# Substitutions in a nanobody designed against a tyrosine protein phosphatase

Target, a tyrosine protein phosphatase: MTAAFIDIPGVRNFRDAGGIGALRRGVLYRSGSLHTLTEEGARKLKDLGLRTVVDLRSPFELETWPDQRYGLDHESLNLPTLPANRGDLDRPWPEDQAGLYTFMPETAGPSLSAVIRRLADPEAVPVVVHCAVGKDRTGLTIAVLQSLLGASDADITADFLLSNLGLGLDEGPIPYIDETGSERLSRPVAAEHIAASLDWIRTQHGTVPGYLYSHGLTDADLDALRANLSA

Starting nanobody (both chains numbered sequentially, without an antibody scheme): QVQLQESGGGLVQSGGSLRLSCAASRNIRIFNFMGWYRQAPGNQRELVASISRDGITEYVDSVKGRFTISRDIAENTVYLQMNSLNPEDTAVYYCKGFRVKRGKPEEYWGKGTQVTVSS

Backbone model:
Amino acid sequence: MTAAFIDIPGVRNFRDAGGIGALRRGVLYRSGSLHTLTEEGARKLKDLGLRTVVDLRSPFELETWPDQRYGLDHESLNLPTLPANRGDLDRPWPEDQAGLYTFMPETAGPSLSAVIRRLADPEAVPVVVHCAVGKDRTGLTIAVLQSLLGASDADITADFLLSNLGLGLDEGPIPYIDETGSERLSRPVAAEHIAASLDWIRTQHGTVPGYLYSHGLTDADLDALRANLSA
Amino acid sequence: QVQLQESGGGLVQSGGSLRLSCAASRNIRIFNFMGWYRQAPGNQRELVASISRDGITEYVDSVKGRFTISRDIAENTVYLQMNSLNPEDTAVYYCKGFRVKRGKPEEYWGKGTQVTVSS
Repeated sequence: MTAAFIDIPGVRNFRDAGGIGALRRGVLYRSGSLHTLTEEGARKLKDLGLRTVVDLRSPFELETWPDQRYGLDHESLNLPTLPANRGDLDRPWPEDQAGLYTFMPETAGPSLSAVIRRLADPEAVPVVVHCAVGKDRTGLTIAVLQSLLGASDADITADFLLSNLGLGLDEGPIPYIDETGSERLSRPVAAEHIAASLDWIRTQHGTVPGYLYSHGLTDADLDALRANLSA
Repeated sequence: QVQLQESGGGLVQSGGSLRLSCAASRNIRIFNFMGWYRQAPGNQRELVASISRDGITEYVDSVKGRFTISRDIAENTVYLQMNSLNPEDTAVYYCKGFRVKRGKPEEYWGKGTQVTVSS
């Protein structure tokens, strides 16, 4: 297993999510938001051949911290993983980070379906998938994609945990402003967090593909994705 | 223009209590959140506690259970009740207001109030 981090000035937690399972390198990147991307960082993204940015953040986050572009010619998709309003649900918002990891897959299905449908097109890659810091919403999305490309849970977990290093969370929690505009503490992730998401998916839907079928994807959609992203 | 003015700092013995106040020059409901931050000599400024427009609170682990953030919307004031103080709480305490106006984030800071906890 090799280090996957890439220095993109103005972007936190940027790395290649490929090289595990059948997922090839150079097609699927993950990161924090691009709202502080510098001109130098943009040149590096251009050198990677970036075609698509998938922004998993809320409408509030997009309005407040829009991604910088510096003339990059890529498609931008806003596909939120979490509800825009905490009061729009029949259930309480999770009280802690652990609860978030069963909550996210419950609400992320439509956006994950749209991500997968878009990434089945060869013209859509290389892609960057991001949220605010590239840890939680991004972590779920990447884990689902890696699973569909045959990555083991152990390899998915190892990549997921790299966010602690990428964000310096081994030094303690850091403040951030959440999807609703409230200040929170970003805490380190643990293996049980992403395991809880995958366990929820498999318990509710049998398999990761089964979860995606429940959101309107077909075998043809998944086959196209695998053909496009495999080594 | 929004101005934030802290008060209530001072010298207190270990185990004591202080209550900080942050008076805003405008209705505090304009803020997405308000909060208290502190900076000890040689350290970076750190979050202590925050309260959102909807009343949701957050506390750094070192003060949880000892400090309480609250607000009085009618008085445009945010409070930090600090109990069971210890010398490690010695710092300048700053009030912050954060809002988004027409898509632009704006931060407002008070000038700070010194809290000194003697052993």

All structures and effects on binding described here were computed, not measured.

## N32->D and V100->W

Binder N32 in CDR1 grazed target F60, T180 and G181, while V100 in CDR3 packed against target F60 and T64. The double mutant was predicted to bind far more weakly than the starting design, which remained the current lead. It had no reliable pose. Either the new charge or the bulky indole could have been responsible.

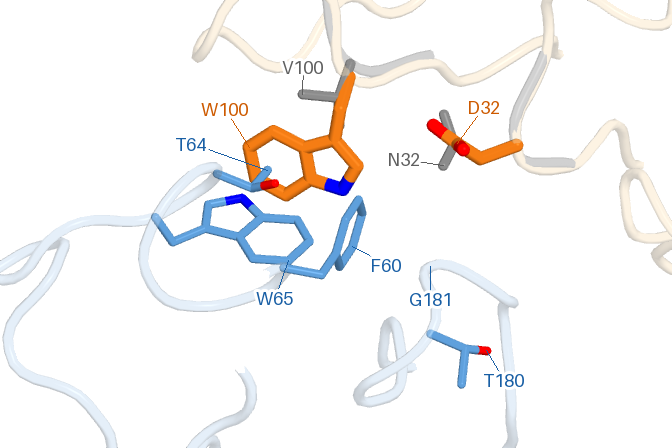
N32->D and V100->W overlaid on the earlier pose near target F60, T64, W65, T180 and G181, with old side chains gray, new ones orange and target residues blue. Each close-up shows one of several predicted models, with close polar atoms joined by dashes; a bond that most other predictions lack is treated as absent in the text.

## N32->W

This mutant replaced only N32, with its light contacts to target F60, T180 and G181. The substitution was expected to hurt badly and was dropped. No credible complex emerged, perhaps because the fused rings of tryptophan were too broad for the space.

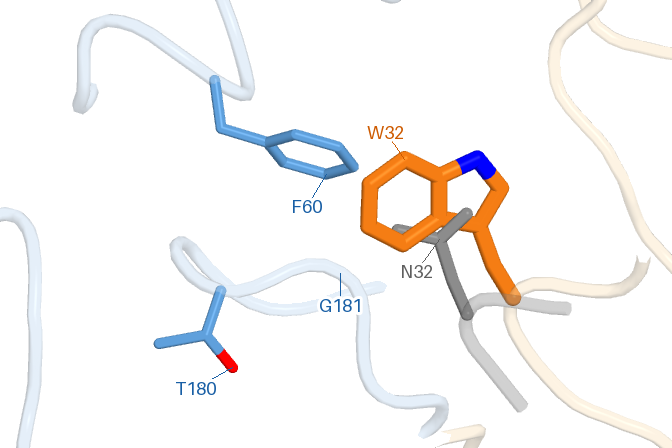
N32->W beside target F60, T180 and G181.

## K96->N and G103->T

In CDR3, K96 lay at the edge of contact with target E183, and G103 brushed target E63 and T64. Together the substitutions were predicted to be highly damaging, and neither was kept. The binding mode became uncertain. Losing a positive charge near E183 or restricting a flexible glycine could each explain this.

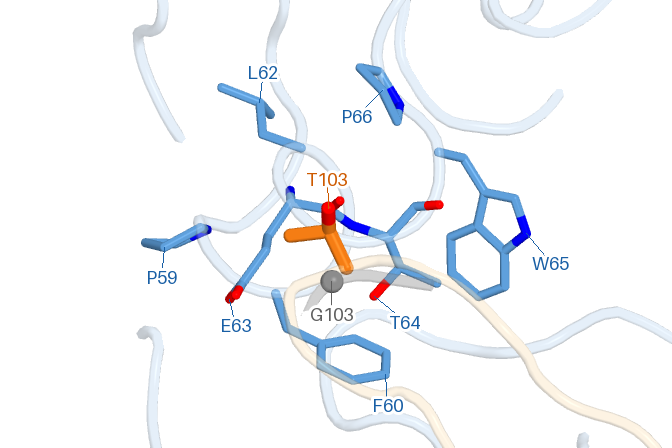
G103->T overlaid on the earlier pose near target F60, E63, T64 and W65.

## F33->L and Y59->I

F33 in CDR1 rested against target I177, S182 and E183, whereas Y59 in CDR2 only skimmed target L185 and R187. The pair was predicted to destabilize the complex severely and was discarded. No dependable pose remained. Both substitutions removed an aromatic ring, and their effects could not be separated.

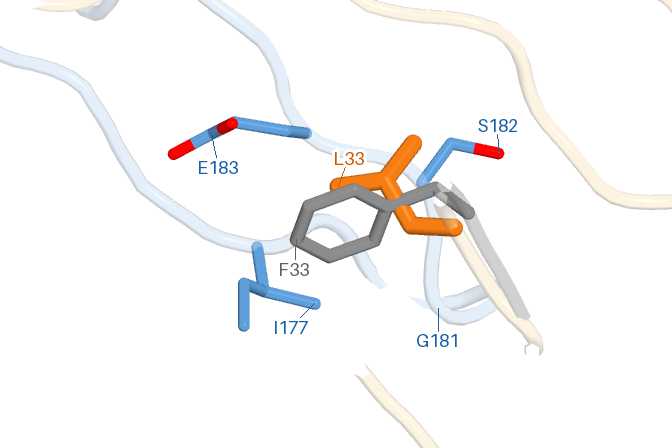
F33->L overlaid on the earlier pose near target I177, G181, S182 and E183.

## E58->R

E58 in CDR2 packed against target R184 and L185. Much weaker binding was predicted for the arginine mutant, so the current lead stood. The mutant could not be placed with confidence, plausibly because its positive charge was repelled by target R184 and R187.

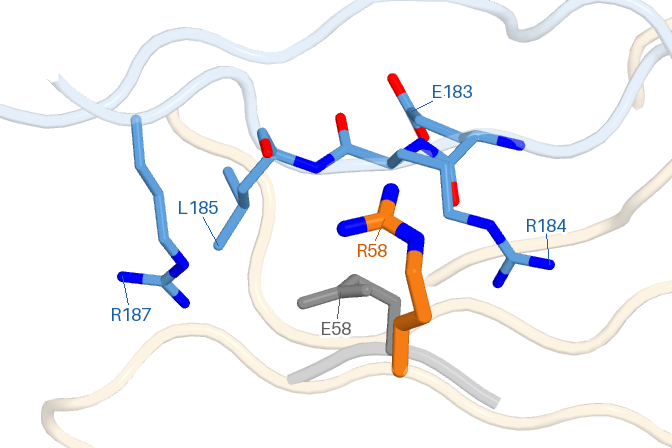
E58->R overlaid on the earlier pose near target E183, R184, L185 and R187.

## F98->P

The ring of F98 in CDR3 lay against target W65 and I177. Proline was expected to hurt greatly and was not adopted. The pose was poorly defined. Proline probably left this hydrophobic patch uncovered and may also have distorted the backbone.

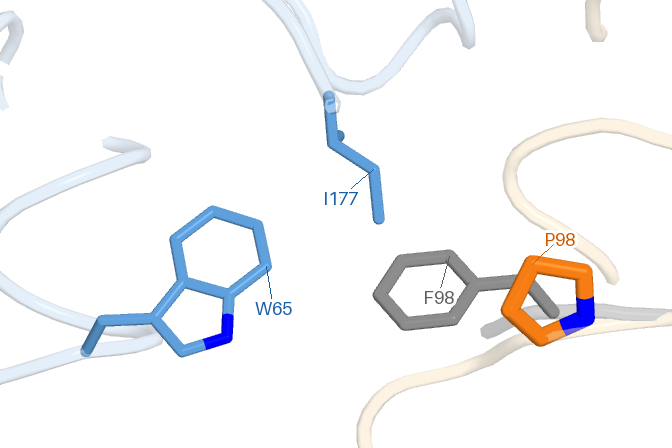
F98->P overlaid on the earlier pose near target W65 and I177.

## P105->S

P105 in CDR3 packed against target T64. Serine here was predicted to be very damaging, leaving the current lead unchanged. No trustworthy pose was found. The proline ring may have both supplied a nonpolar contact and held the loop in shape.

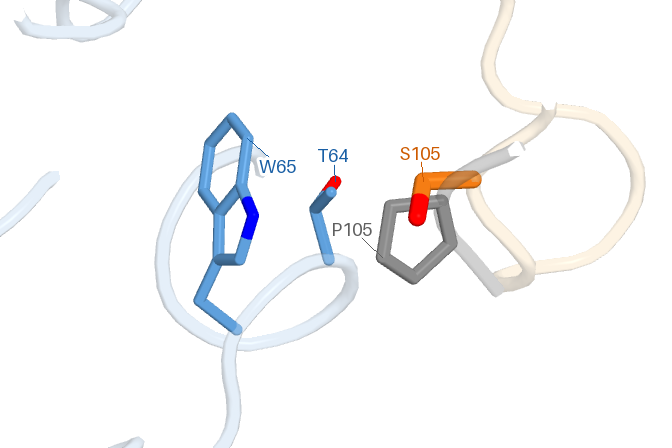
P105->S beside target T64 and W65.

## I30->R and I56->V

I30 in CDR1 had no persistent contact with the target, and I56 in CDR2 just reached target R184. This mutant was predicted to bind more tightly and became the current lead. R30 still made no lasting contact and V56 still grazed R184, but binder K96 gained a salt bridge to target E183. The benefit may therefore have been indirect, and neither substitution could be credited alone.

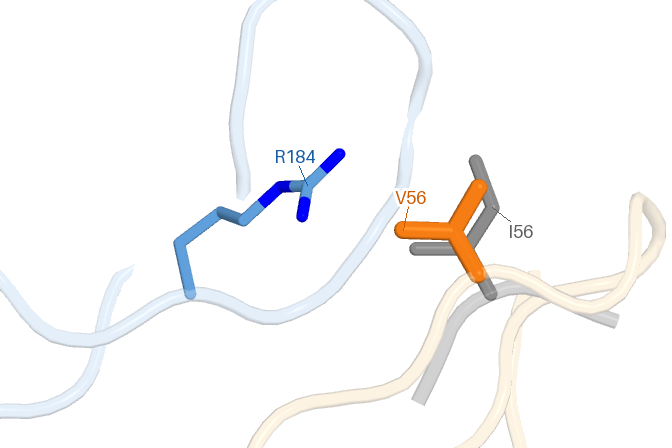
I56->V beside target R184.

## E58->D

In the current lead, E58 formed a salt bridge with target R187 besides packing against R184 and L185. Despite conserving the charge, aspartate was predicted to destabilize the complex sharply and was rejected. It gave no reliable pose. Shorter by one methylene, it probably could not match the reach and packing of glutamate.

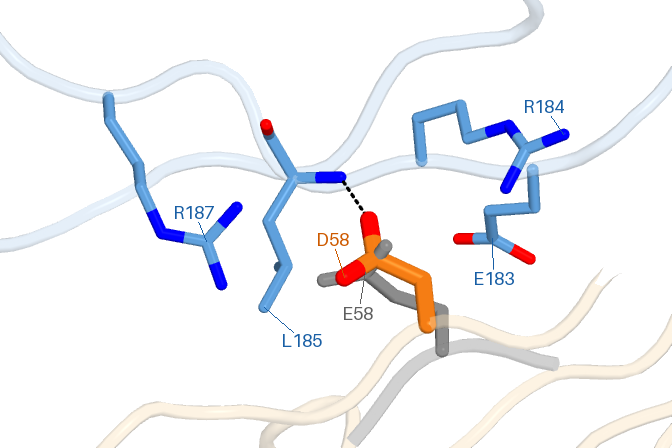
E58->D beside target E183, R184, L185 and R187.

## F98->R

F98 still covered target W65 and I177 in the current lead. The arginine mutant was predicted to bind far more weakly and was set aside. Its placement was uncertain. As with proline, the loss of a flat hydrophobic ring was a likely cause, here compounded by charge against a nonpolar patch.

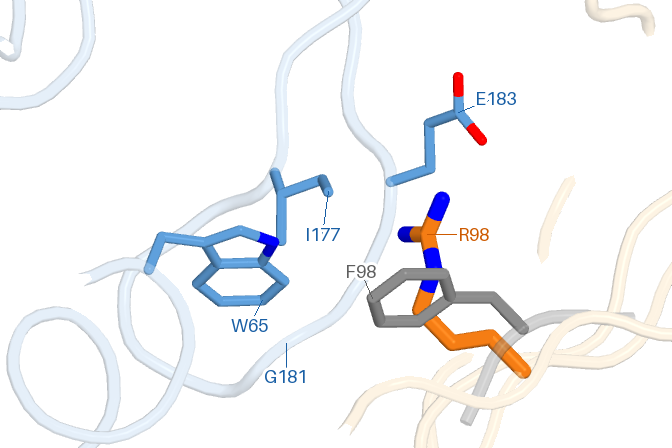
F98->R beside target W65, I177, G181 and E183.

## T57->Q and P105->S

T57 in CDR2 made marginal contact with target R184, and P105 sat against target T64. The combination was expected to hurt substantially and was not carried forward. No convincing complex formed in the model. P105->S had behaved similarly alone and may have sufficed, leaving the effect of glutamine unknown.

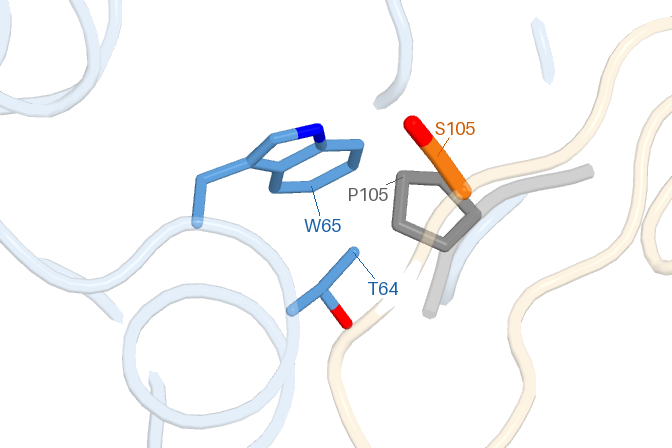
P105->S beside target T64 and W65.

## E58->R in the R30/V56 background

Here the replaced glutamate was paired with target R187 and lay against R184 and L185. Charge reversal was again predicted to be severely damaging, and E58 was retained. The pose was again unresolved. Together with the aspartate mutant, this suggested that the position needed both negative charge and sufficient length.

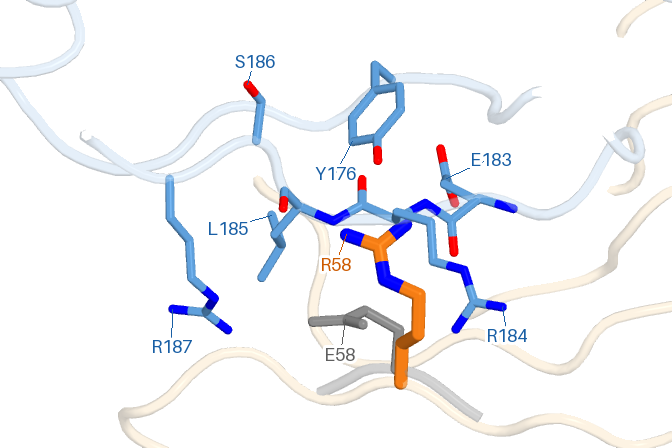
E58->R overlaid on the earlier pose near target R184, L185 and R187.

## T57->I

This mutant changed only T57, which lightly touched target R184. Isoleucine was predicted to be advantageous and joined R30 and V56 in the current lead. I57 itself had no consistent target contact, but its neighbors gained some: V56 packed against target S182 and R184, and E58 hydrogen-bonded to the backbone of target L185. Isoleucine favors extended backbones and may have steadied this stretch of CDR2.

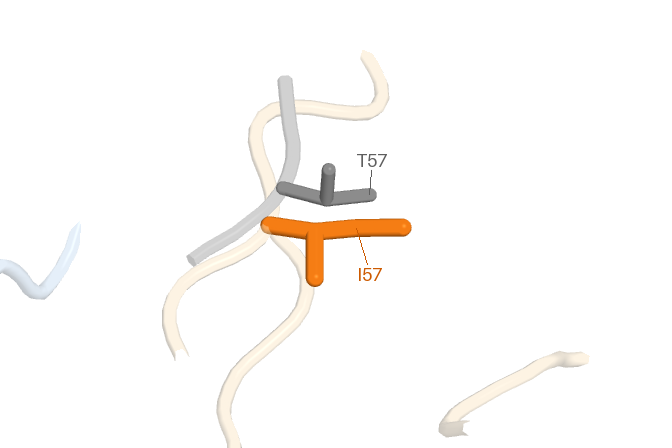
T57->I, with no target residue close enough to be drawn.

## N32->Y

N32 made only glancing contact with target F60 and G181 in the current lead. Tyrosine was predicted to stabilize the complex and was carried forward. Y32 packed against both residues. Its single ring probably filled a gap that asparagine left open and that may have suited the broader tryptophan poorly, although tryptophan was tested in an earlier background.

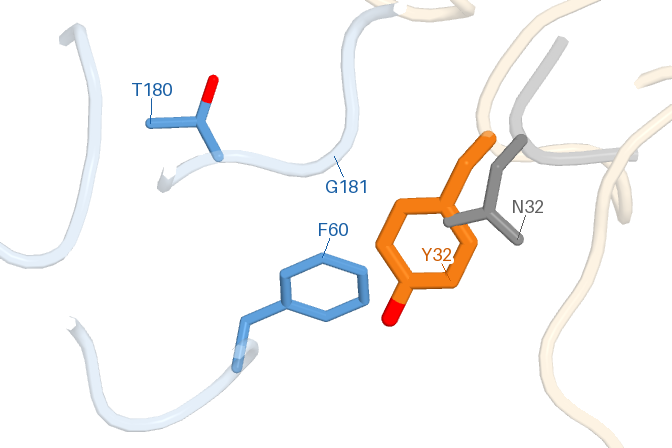
N32->Y beside target F60, T180 and G181.

## F33->M

F33, now next to Y32, packed against target I177, S182 and E183. Methionine was predicted to weaken binding greatly, so phenylalanine stayed. The mutant lacked a dependable pose. A flexible hydrophobic chain apparently could not replace the rigid ring, in keeping with the earlier double mutant containing leucine.

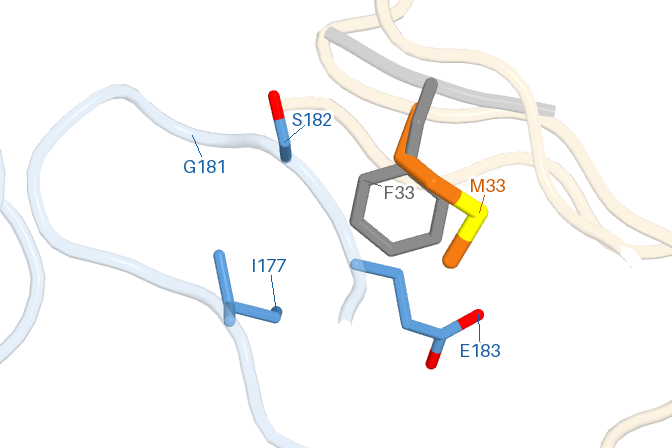
F33->M overlaid on the earlier pose near target I177, G181, S182 and E183.

## Final design and interface preferences

The best design carried I30->R, N32->Y, I56->V and T57->I. It was predicted to bind far more tightly than the starting nanobody, with a confidently modelled interface.

Final sequence: QVQLQESGGGLVQSGGSLRLSCAASRNIRRFYFMGWYRQAPGNQRELVASISRDGVIEYVDSVKGRFTISRDIAENTVYLQMNSLNPEDTAVYYCKGFRVKRGKPEEYWGKGTQVTVSS

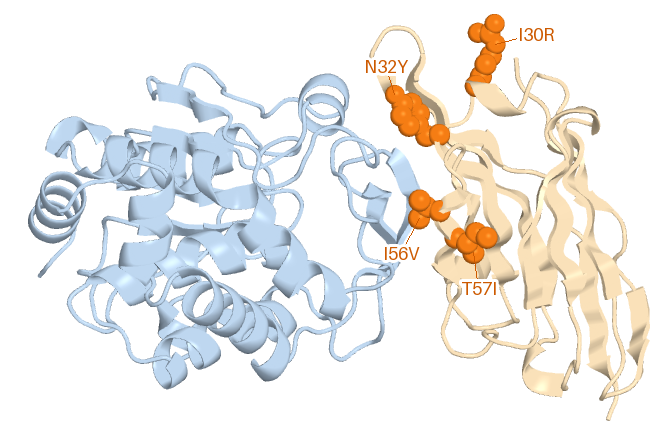
The final complex, with the target pale blue, the binder pale orange and side chains that differ from the start as orange spheres.

The predictions favored nonpolar coverage of the surface around target F60, T64, W65 and I177. Aromatic rings suited three binder positions: Y32 against F60 and G181, F33 against I177, S182 and E183, and F98 against W65 and I177. V100 added a compact contact with F60, and P105 a rigid one with T64 and W65.

Along target residues 182 to 187, the predictions favored matched charges and hydrogen bonds. Binder E58 bridged R184 and R187 and bonded to the L185 backbone, while D61 and the backbone of Y59 also engaged R187. Target E183 took a salt bridge from K96 and a hydrogen bond from Y37, and target S182 a hydrogen bond from S52. Binder L47 and V60 covered L185, and V56 lay against R86, S182 and R184, possibly helped by the adjacent I57. Binder K64 remained close to the like-charged R187, but no substitution was tested there.

The predictions argued against shortening or reversing the charge of E58, removing the aromatic ring of F33 or F98, replacing P105 with serine, and placing tryptophan at position 32. They favored preserving these core contacts while adjusting residues that touched the target lightly or not at all.